The binder covered a patch made mostly of loops, edged by short stretches of helix and strand, on a 4Fe-4S ferredoxin-type domain-containing protein from the Terrabacteria group. Aromatic side chains, cysteines and small polar residues shared this surface. Every structure and binding verdict here came from computation rather than experiment.

The target sequence: MSHNGLLINYGWCSGCHSCELACRNAHGIPLEQWGIKLTQVGPFKLSEEQTEWDYVPVPTSLCDLCADRVAEGRKPACVHNCLTQCIEYGPLDELMQSMAAKGKKVTVYLP

The starting binder, a 113-residue nanobody: DVQLVESGGGLVQPGGSLRLSCAASESISSYHLMAWYRQGPGEQRELVAVIFNDGKTNYADSVKGRFTISRDNAKNMVYLLMSNLRPEDTAVYYCNRNHKSPWGQGTQVTVSS

This is the structural model for those sequences.
């Protein structure tokens, strides 16, 4: 099996925190910890006409790519529950192709 | 910046229906998605429904099966059909392009007997 990861198209992220809750519920993570944590960049002005303001889901060391769910043929909890579909799961080569197609504000996470 | 004007809110009894409208000041056809949000008293604004440019939709669990988002690109309109309304749906409703546009005034929905 090739290396698998998460693609995070954070330019599409709504900041809804669904990924955090879904991950916590799937793994029984305590309230003071996160398997994936939604971070915020901004808001701050870049110019008179442009404001930087993004929400970025960032997996932590607790992320195991939802190995049990995937073994059952299901998507990782954060992928399944993302309302804007900004998180994808798969092998690195497929994620890199998807990343190139997105073009902007996208990262790939490898646990 | 696009201006977004929400309308269609009102007072309705539990179990009732409302159709919200969102008029955009410019073409929305190139936007990846449009969304409806709501903000209850003393609460943070929450995402309730999303419609993508390919027509796919997604809903928060709290409204799934009761709310339907749609869009009319020719008229630059986004709609939210709300049915089987509950008191917890009481909120000011806003539309936006994934929080990236200036917020409008919103439209108040009040569900009470």
């Amino acid at each position: 099996m090739s290396h698998n990861g998460l693609l995070i198209n954070y330019g599409w992220c709504s900041g809804c925190h669904s990924c955090e809750l879904a991950c916590r519920n799937a793994h029984g993570i305590p309230l003071e910890q996160w398997g994936i944590k939604l971070t915020q960049v901004g808001p701050f002005k870049l110019s008179e006409e442009q404001t930087e303001w993004d929400y970025v889901p960032v997996p932590t060391s607790l992320c195991d790519l939802c190995a049990d769910r995937v073994a059952e043929g299901r998507k990782p909890a954060c992928v399944h529950n993302c309302l804007t579909q900004c998180i994808e799961y798969g092998p690195l080569d497929e994620l890199m192709q998807s990343m190139a197609a997105k073009g902007k504000k996208v990262t790939v996470y490898l646990p | 910046d696009v201006q977004l004007v929400e309308s269609g809110g009102g007072l309705v009894q539990p179990g009732g229906s409302l159709r919200l409208s969102c008029a955009a000041s410019e073409s929305i056809s190139s936007y990846h998605l449009m969304a409806w949000y709501r903000q209850g008293p003393g609460e943070q604004r929450e995402l309730v429904a999303v419609i993508f440019n390919d027509g796919k939709t997604n809903y928060a669990d709290s409204v799934k099966g009761r709310f339907t988002i749609s869009r009319d690109n020719a008229k630059n309109m986004v709609y939210l059909l709300m049915s089987n309304l509950r008191p917890e749906d009481t909120a000011v409703y806003y539309c936006n392009r994934n929080h990236k546009s200036p917020w409008g005034q919103g439209t108040q929905v009040t569900v009470s007997s």

Numbering runs sequentially along each chain, without an antibody scheme. A script chose the mutations and applied them to the incumbent, the best design so far, which stayed in place unless beaten.

The first design changed V to L at position 50 and N to M at position 98, and its predicted interaction with the target was weaker than the incumbent's. The binder's V50, in CDR2, had only grazed target L83 and T84, while its N98, in CDR3, had hydrogen bonded to the backbone of target W12 and C13. Methionine cannot replace those amide bonds, a possible cost, but no reliable pose emerged to confirm it.

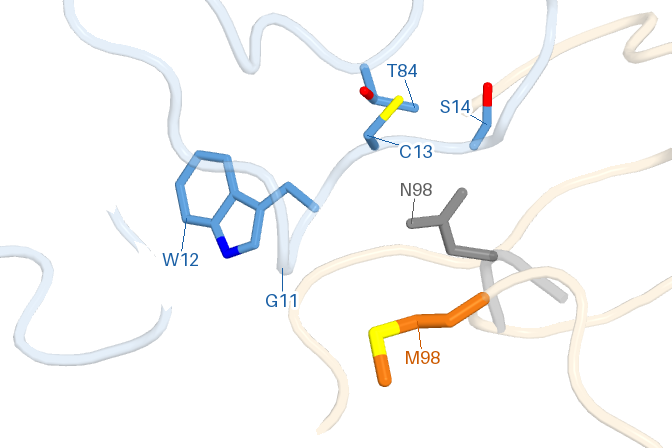
N to M at position 98 near target W12, C13 and S14, with the old side chain gray, the new one orange and target residues blue. Only one of the repeated predictions is pictured each time, with dashes for its possible hydrogen bonds; some don't hold up in repeat predictions, and the text doesn't count them.

For L to E at position 33 with K to N at position 100, the computed verdict was weakened binding. The binder's L33, in CDR1, had rested on target T84. Its K100, in CDR3, had bonded to the backbone of target W53 and formed a salt bridge with D54, while lying near the target's positive K105. The variant's placement was too uncertain to read new contacts.

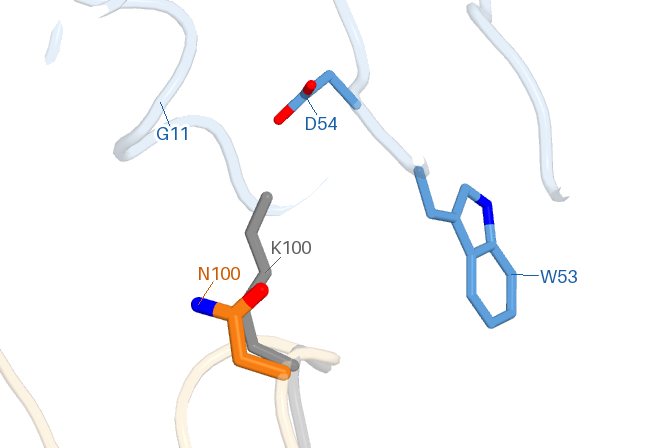
K to N at position 100, with target G11, W53 and D54.

On its own, K to N at position 100 enhanced predicted affinity and became the incumbent. Asparagine traded the salt bridge for a hydrogen bond to target D54, while binder N98 lost its bond to target W12. Removing the repulsion from target K105 may have outweighed those losses. The result also pointed to the glutamate at 33 as the previous design's liability.

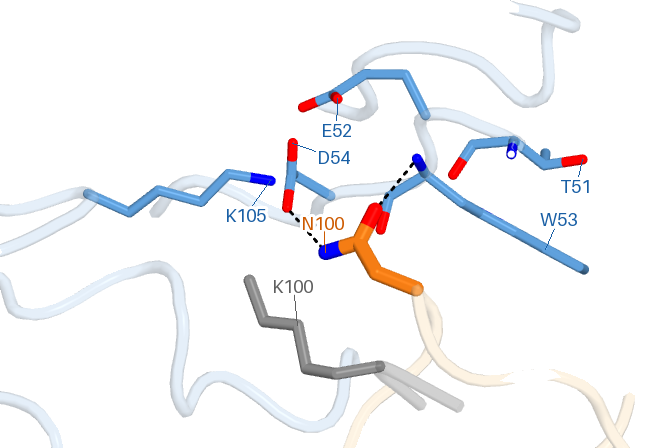
K to N at position 100, with target W53, D54 and K105.

When H to V at position 99 was introduced, modelled binding weakened. This CDR3 histidine had lain against target S14, W53 and Y55, but valine reached only Y55. In this setting, the smaller side chain apparently left too much uncovered.

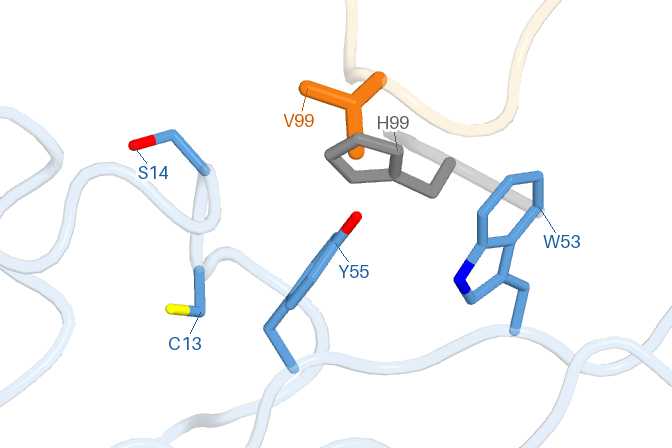
H to V at position 99, with target S14, W53 and Y55.

The design with L to F at position 33 and N to Y at position 98 showed roughly unchanged predicted binding, so the incumbent stayed. Phenylalanine kept target T84 and added W12. Tyrosine packed against and hydrogen bonded to W12, where asparagine had by now only brushed target G11. The extra contacts did not explain the flat result.

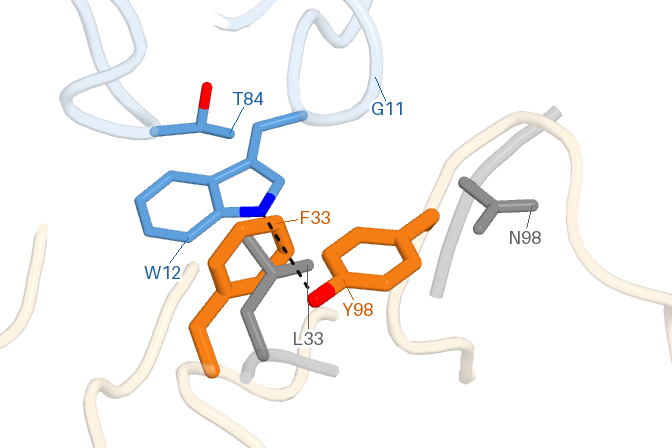
L to F at position 33 and N to Y at position 98, with target G11, W12 and T84.

The model estimated that H to R at position 32 with N to Y at position 98 boosted binding, and both were carried forward. In CDR1, arginine kept histidine's contact with target W12 and added hydrogen bonds to the backbone of T84 and Q85, a job suited to its long, donor-rich side chain. Tyrosine again engaged target W12. Either mutation, or both, could have supplied the gain.

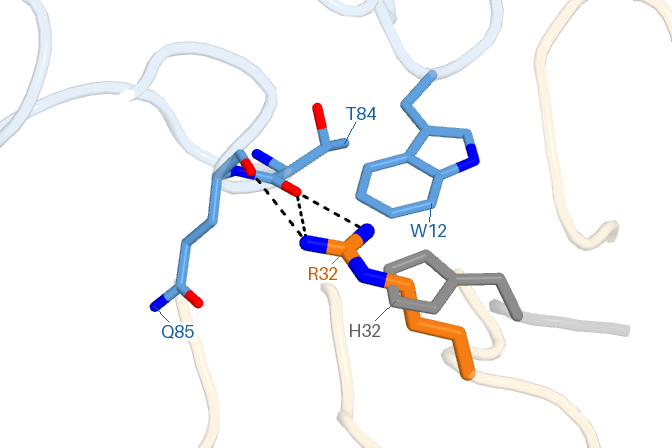
H to R at position 32, with target W12, T84 and Q85.

Carrying L to F at position 33, the binder was predicted to hold the target less tightly than the incumbent did. The ring again added target W12 to T84. Binder R32 and Y98 already touched that tryptophan, so crowding was conceivable, though the contacts showed no clear fault.

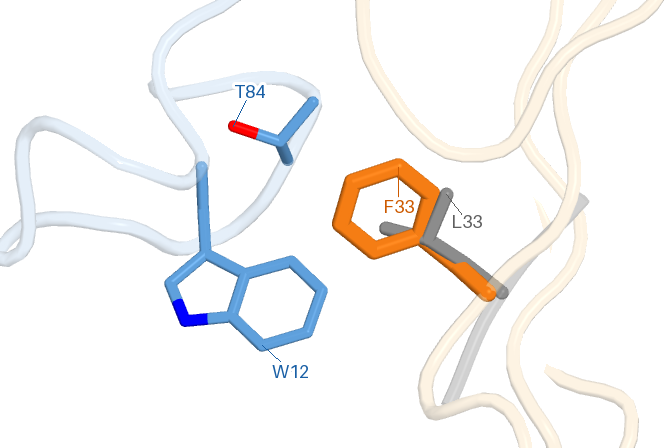
L to F at position 33, with target W12 and T84.

The computed call on H to V at position 99 with N to K at position 100 was far weaker binding. Histidine had been bonding to the backbone of target W53 and packing on W53 and Y55, whereas valine merely skimmed C13. Lysine regained the salt bridge to target D54, along with the unfavorable neighbor K105. Both changes probably hurt, and binder L33's new contact with target W12 did not compensate.

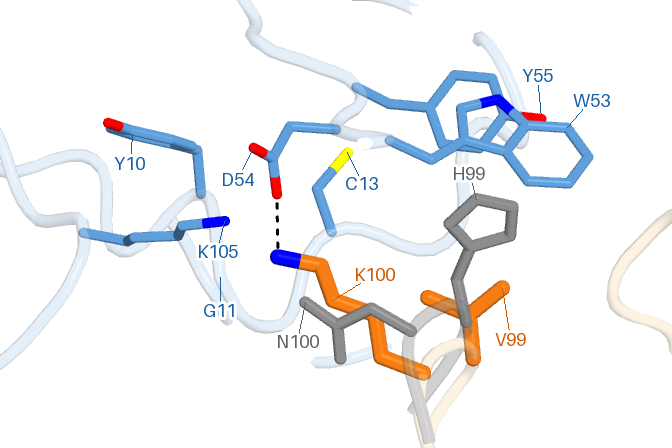
H to V at position 99 and N to K at position 100, with target C13, W53, D54, Y55 and K105.

Changing F to Y at position 52 and Y to F at position 98 sharply reduced predicted affinity. One mutation added a hydroxyl to the CDR2 ring resting on target T84 and Q85. The other removed the hydroxyl that presumably made the hydrogen bond to target W12. Without a trustworthy pose, neither could be singled out.

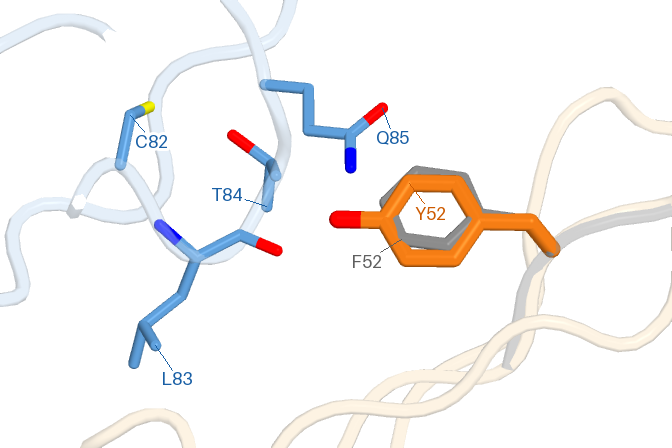
F to Y at position 52, with target L83, T84 and Q85.

With H to R at position 99 and N to T at position 100, expected binding fell steeply. The original pair had hydrogen bonded to target W53 and D54. Arginine's length and charge, or threonine's shorter reach, may have suited that stretch poorly, but the complex could not be modelled with confidence.

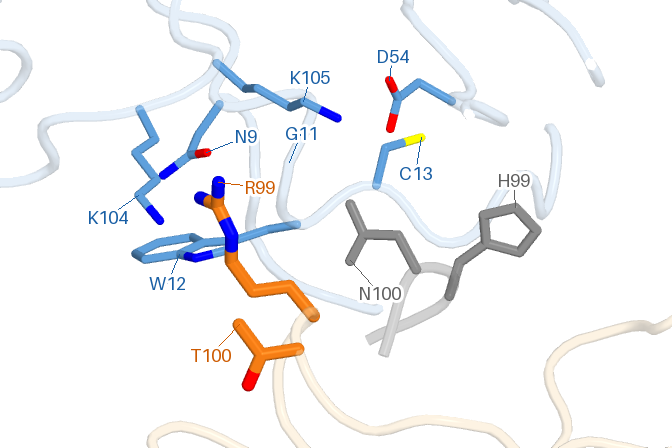
H to R at position 99 and N to T at position 100, with target W12, D54 and K105.

The variant with N to Y at position 58 and Y to A at position 98 showed greatly reduced binding in the prediction. The binder's N58, in CDR2, had packed on target L83 and bonded to its backbone, a close fit that bulky tyrosine might not reproduce. Alanine removed the ring that had met target W12. No dependable pose was found.

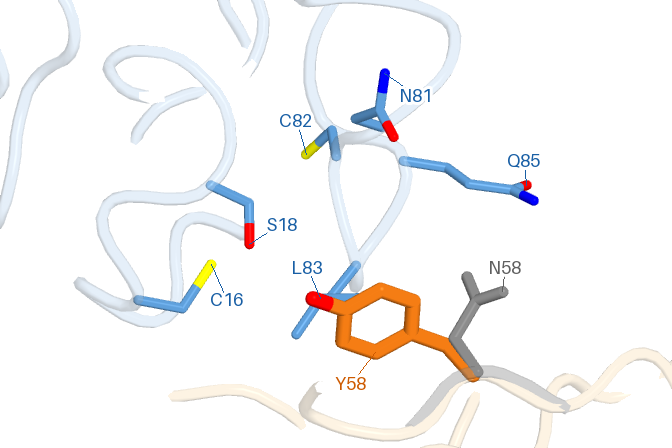
N to Y at position 58, with target C82, L83 and Q85.

By the model's estimate, F to Y at position 52 with Y to D at position 59 greatly diminished binding. The binder's Y59, in CDR2, had hardly touched target L83, and the new pose was unresolved. A second failure involving tyrosine at 52 cast suspicion on a hydroxyl beside target T84 and Q85, although it was never tested alone.

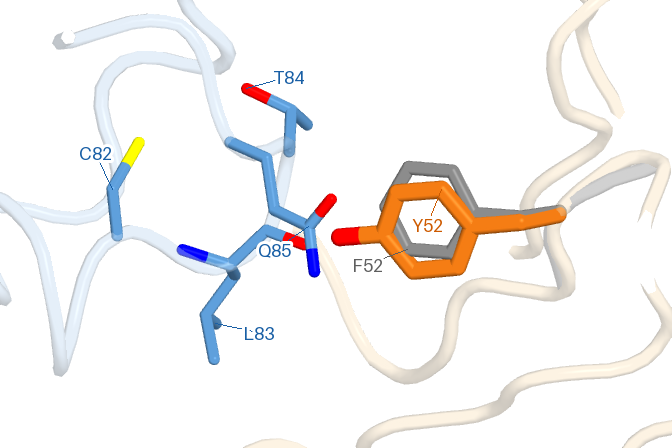
F to Y at position 52, with target C82, T84 and Q85.

Bearing L to H at position 33 and F to E at position 52, the binder formed a far weaker predicted interaction than the incumbent. Both original side chains had packed on target T84. Burying polar or charged replacements there would probably cost favorable contact with water, though the variant had no convincing placement.

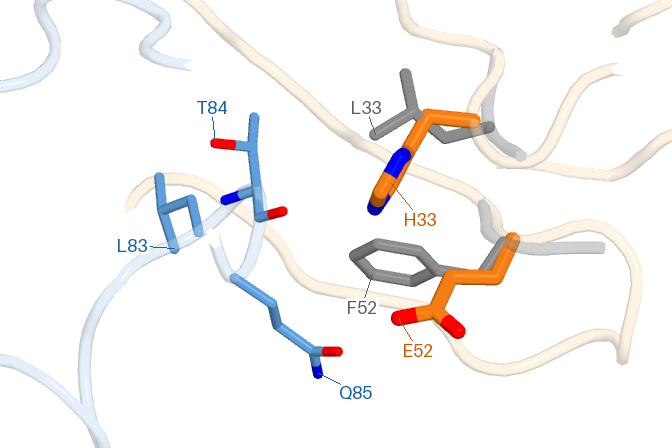
L to H at position 33 and F to E at position 52, with target L83, T84 and Q85.

For L to F at position 33 with H to V at position 99, the computed verdict was improved binding, making this the incumbent. Phenylalanine now lay on target S14 and T84. Valine gave up target W53 but packed on S14, G15 and Y55, and its backbone hydrogen bonded to that of S14. Binder Y98 moved off target W12 onto C13 and S14 and bonded to the backbone of G11, while binder R32 lost its bond to target Q85. Each mutation had lost when tried singly, so the gain probably depended on their combination in this background, which let CDR3 settle differently.

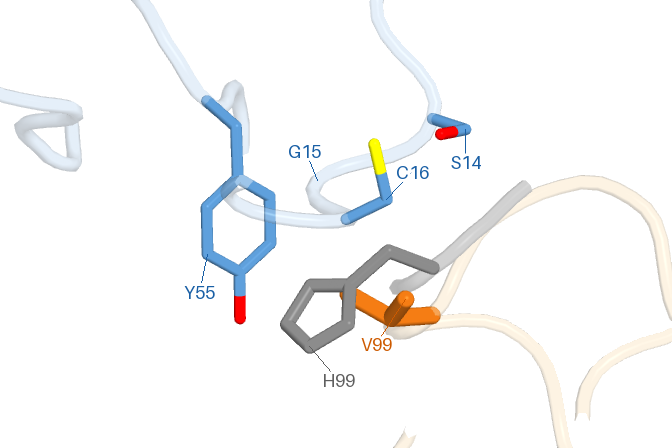
H to V at position 99, with target S14, G15, C16 and Y55.

Substituting F to H at position 52 and R to F at position 97 strongly lowered predicted affinity. The binder's R97, in CDR3, had only just reached target S14, while its F52 had covered target T84 and Q85. No reliable pose resulted, but the loss was consistent with position 52 favoring a nonpolar ring.

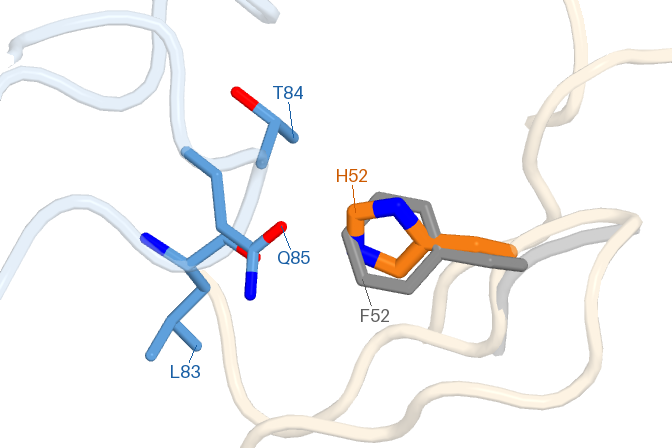
F to H at position 52, with target L83, T84 and Q85.

Once N to A at position 58 and Y to A at position 98 were introduced, modelled binding dropped a long way. The alanines removed the side chains that had hydrogen bonded to the backbone of target L83 and G11, respectively. Losing both anchors could explain why the binder found no well-defined position.

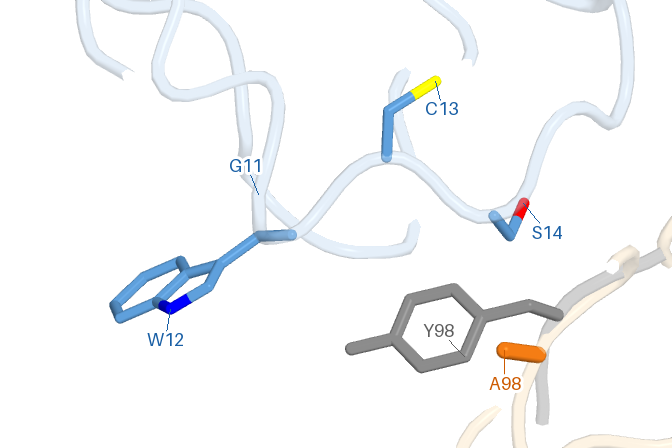
Y to A at position 98, with target G11, W12, C13 and S14.

The design with F to L at position 52 and N to W at position 100 showed much poorer predicted binding. Leucine touched target W12 instead of T84 and Q85. Asparagine had by then been bonding to the backbone of target W53 and packing on W53 and Y55, and tryptophan kept only Y55. Being hydrophobic was apparently no substitute for fitting.

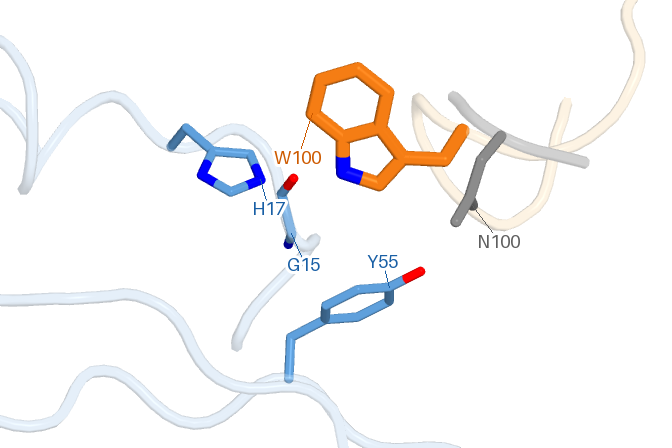
N to W at position 100, with target G15, H17 and Y55.

The model estimated that R to N at position 32 with S to L at position 101 strengthened binding, and both were kept. Asparagine packed on target W12 as arginine had, and neither residue at 101, in CDR3, made lasting target contact. Elsewhere, binder F33 and F52 gained target W12, and binder V50 gained target T84. The benefit may have come indirectly through this closer packing, with neither mutation isolated.

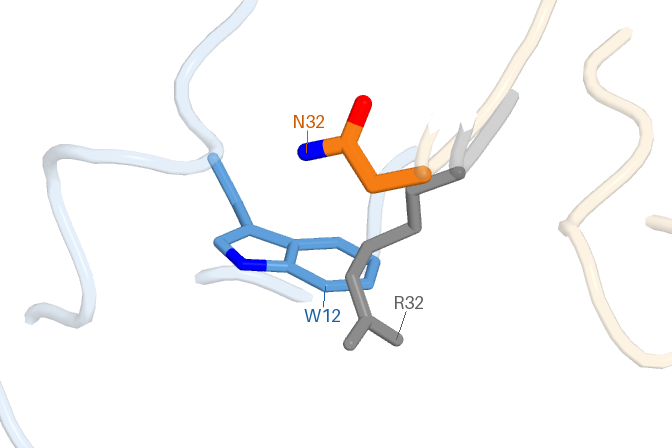
R to N at position 32, with target W12.

That design was the best overall, with a confidently modelled interface and far better predicted binding than the start. It differed from the starting nanobody by N32, F33, Y98, V99, N100 and L101.

Its sequence: DVQLVESGGGLVQPGGSLRLSCAASESISSYNFMAWYRQGPGEQRELVAVIFNDGKTNYADSVKGRFTISRDNAKNMVYLLMSNLRPEDTAVYYCNRYVNLPWGQGTQVTVSS

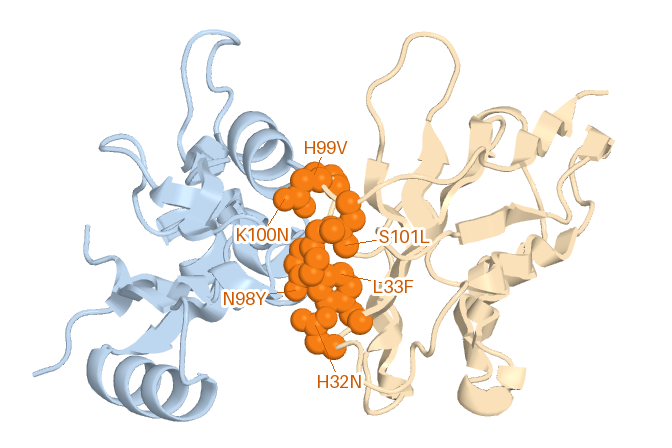
The whole final complex, with the target pale blue, the binder pale orange and side chains that differ from the start as orange spheres.

The predictions favored a binder that surrounded target W12 and T84 with rings: phenylalanines at 33 and 52, and a tyrosine at 98 that also bonded to the backbone of target G11, with N32 alongside. Around target L83 they retained the binder's nonpolar L47 and V50 and the backbone-binding amide of its N58, while framework D61 bonded to target H80. In CDR3 they favored compact valine at 99 against target S14, G15 and Y55, though only alongside F33, and neutral asparagine at 100 against target W53 and Y55.

They disfavored lysine at 100 near target K105 and, on the evidence of paired mutations, polar or charged residues at 33, any tested replacement of F52 or N58, and giving up tyrosine at 98. Above all, they favored choosing positions 33 and 99 together, since added contacts alone did not reliably improve a design.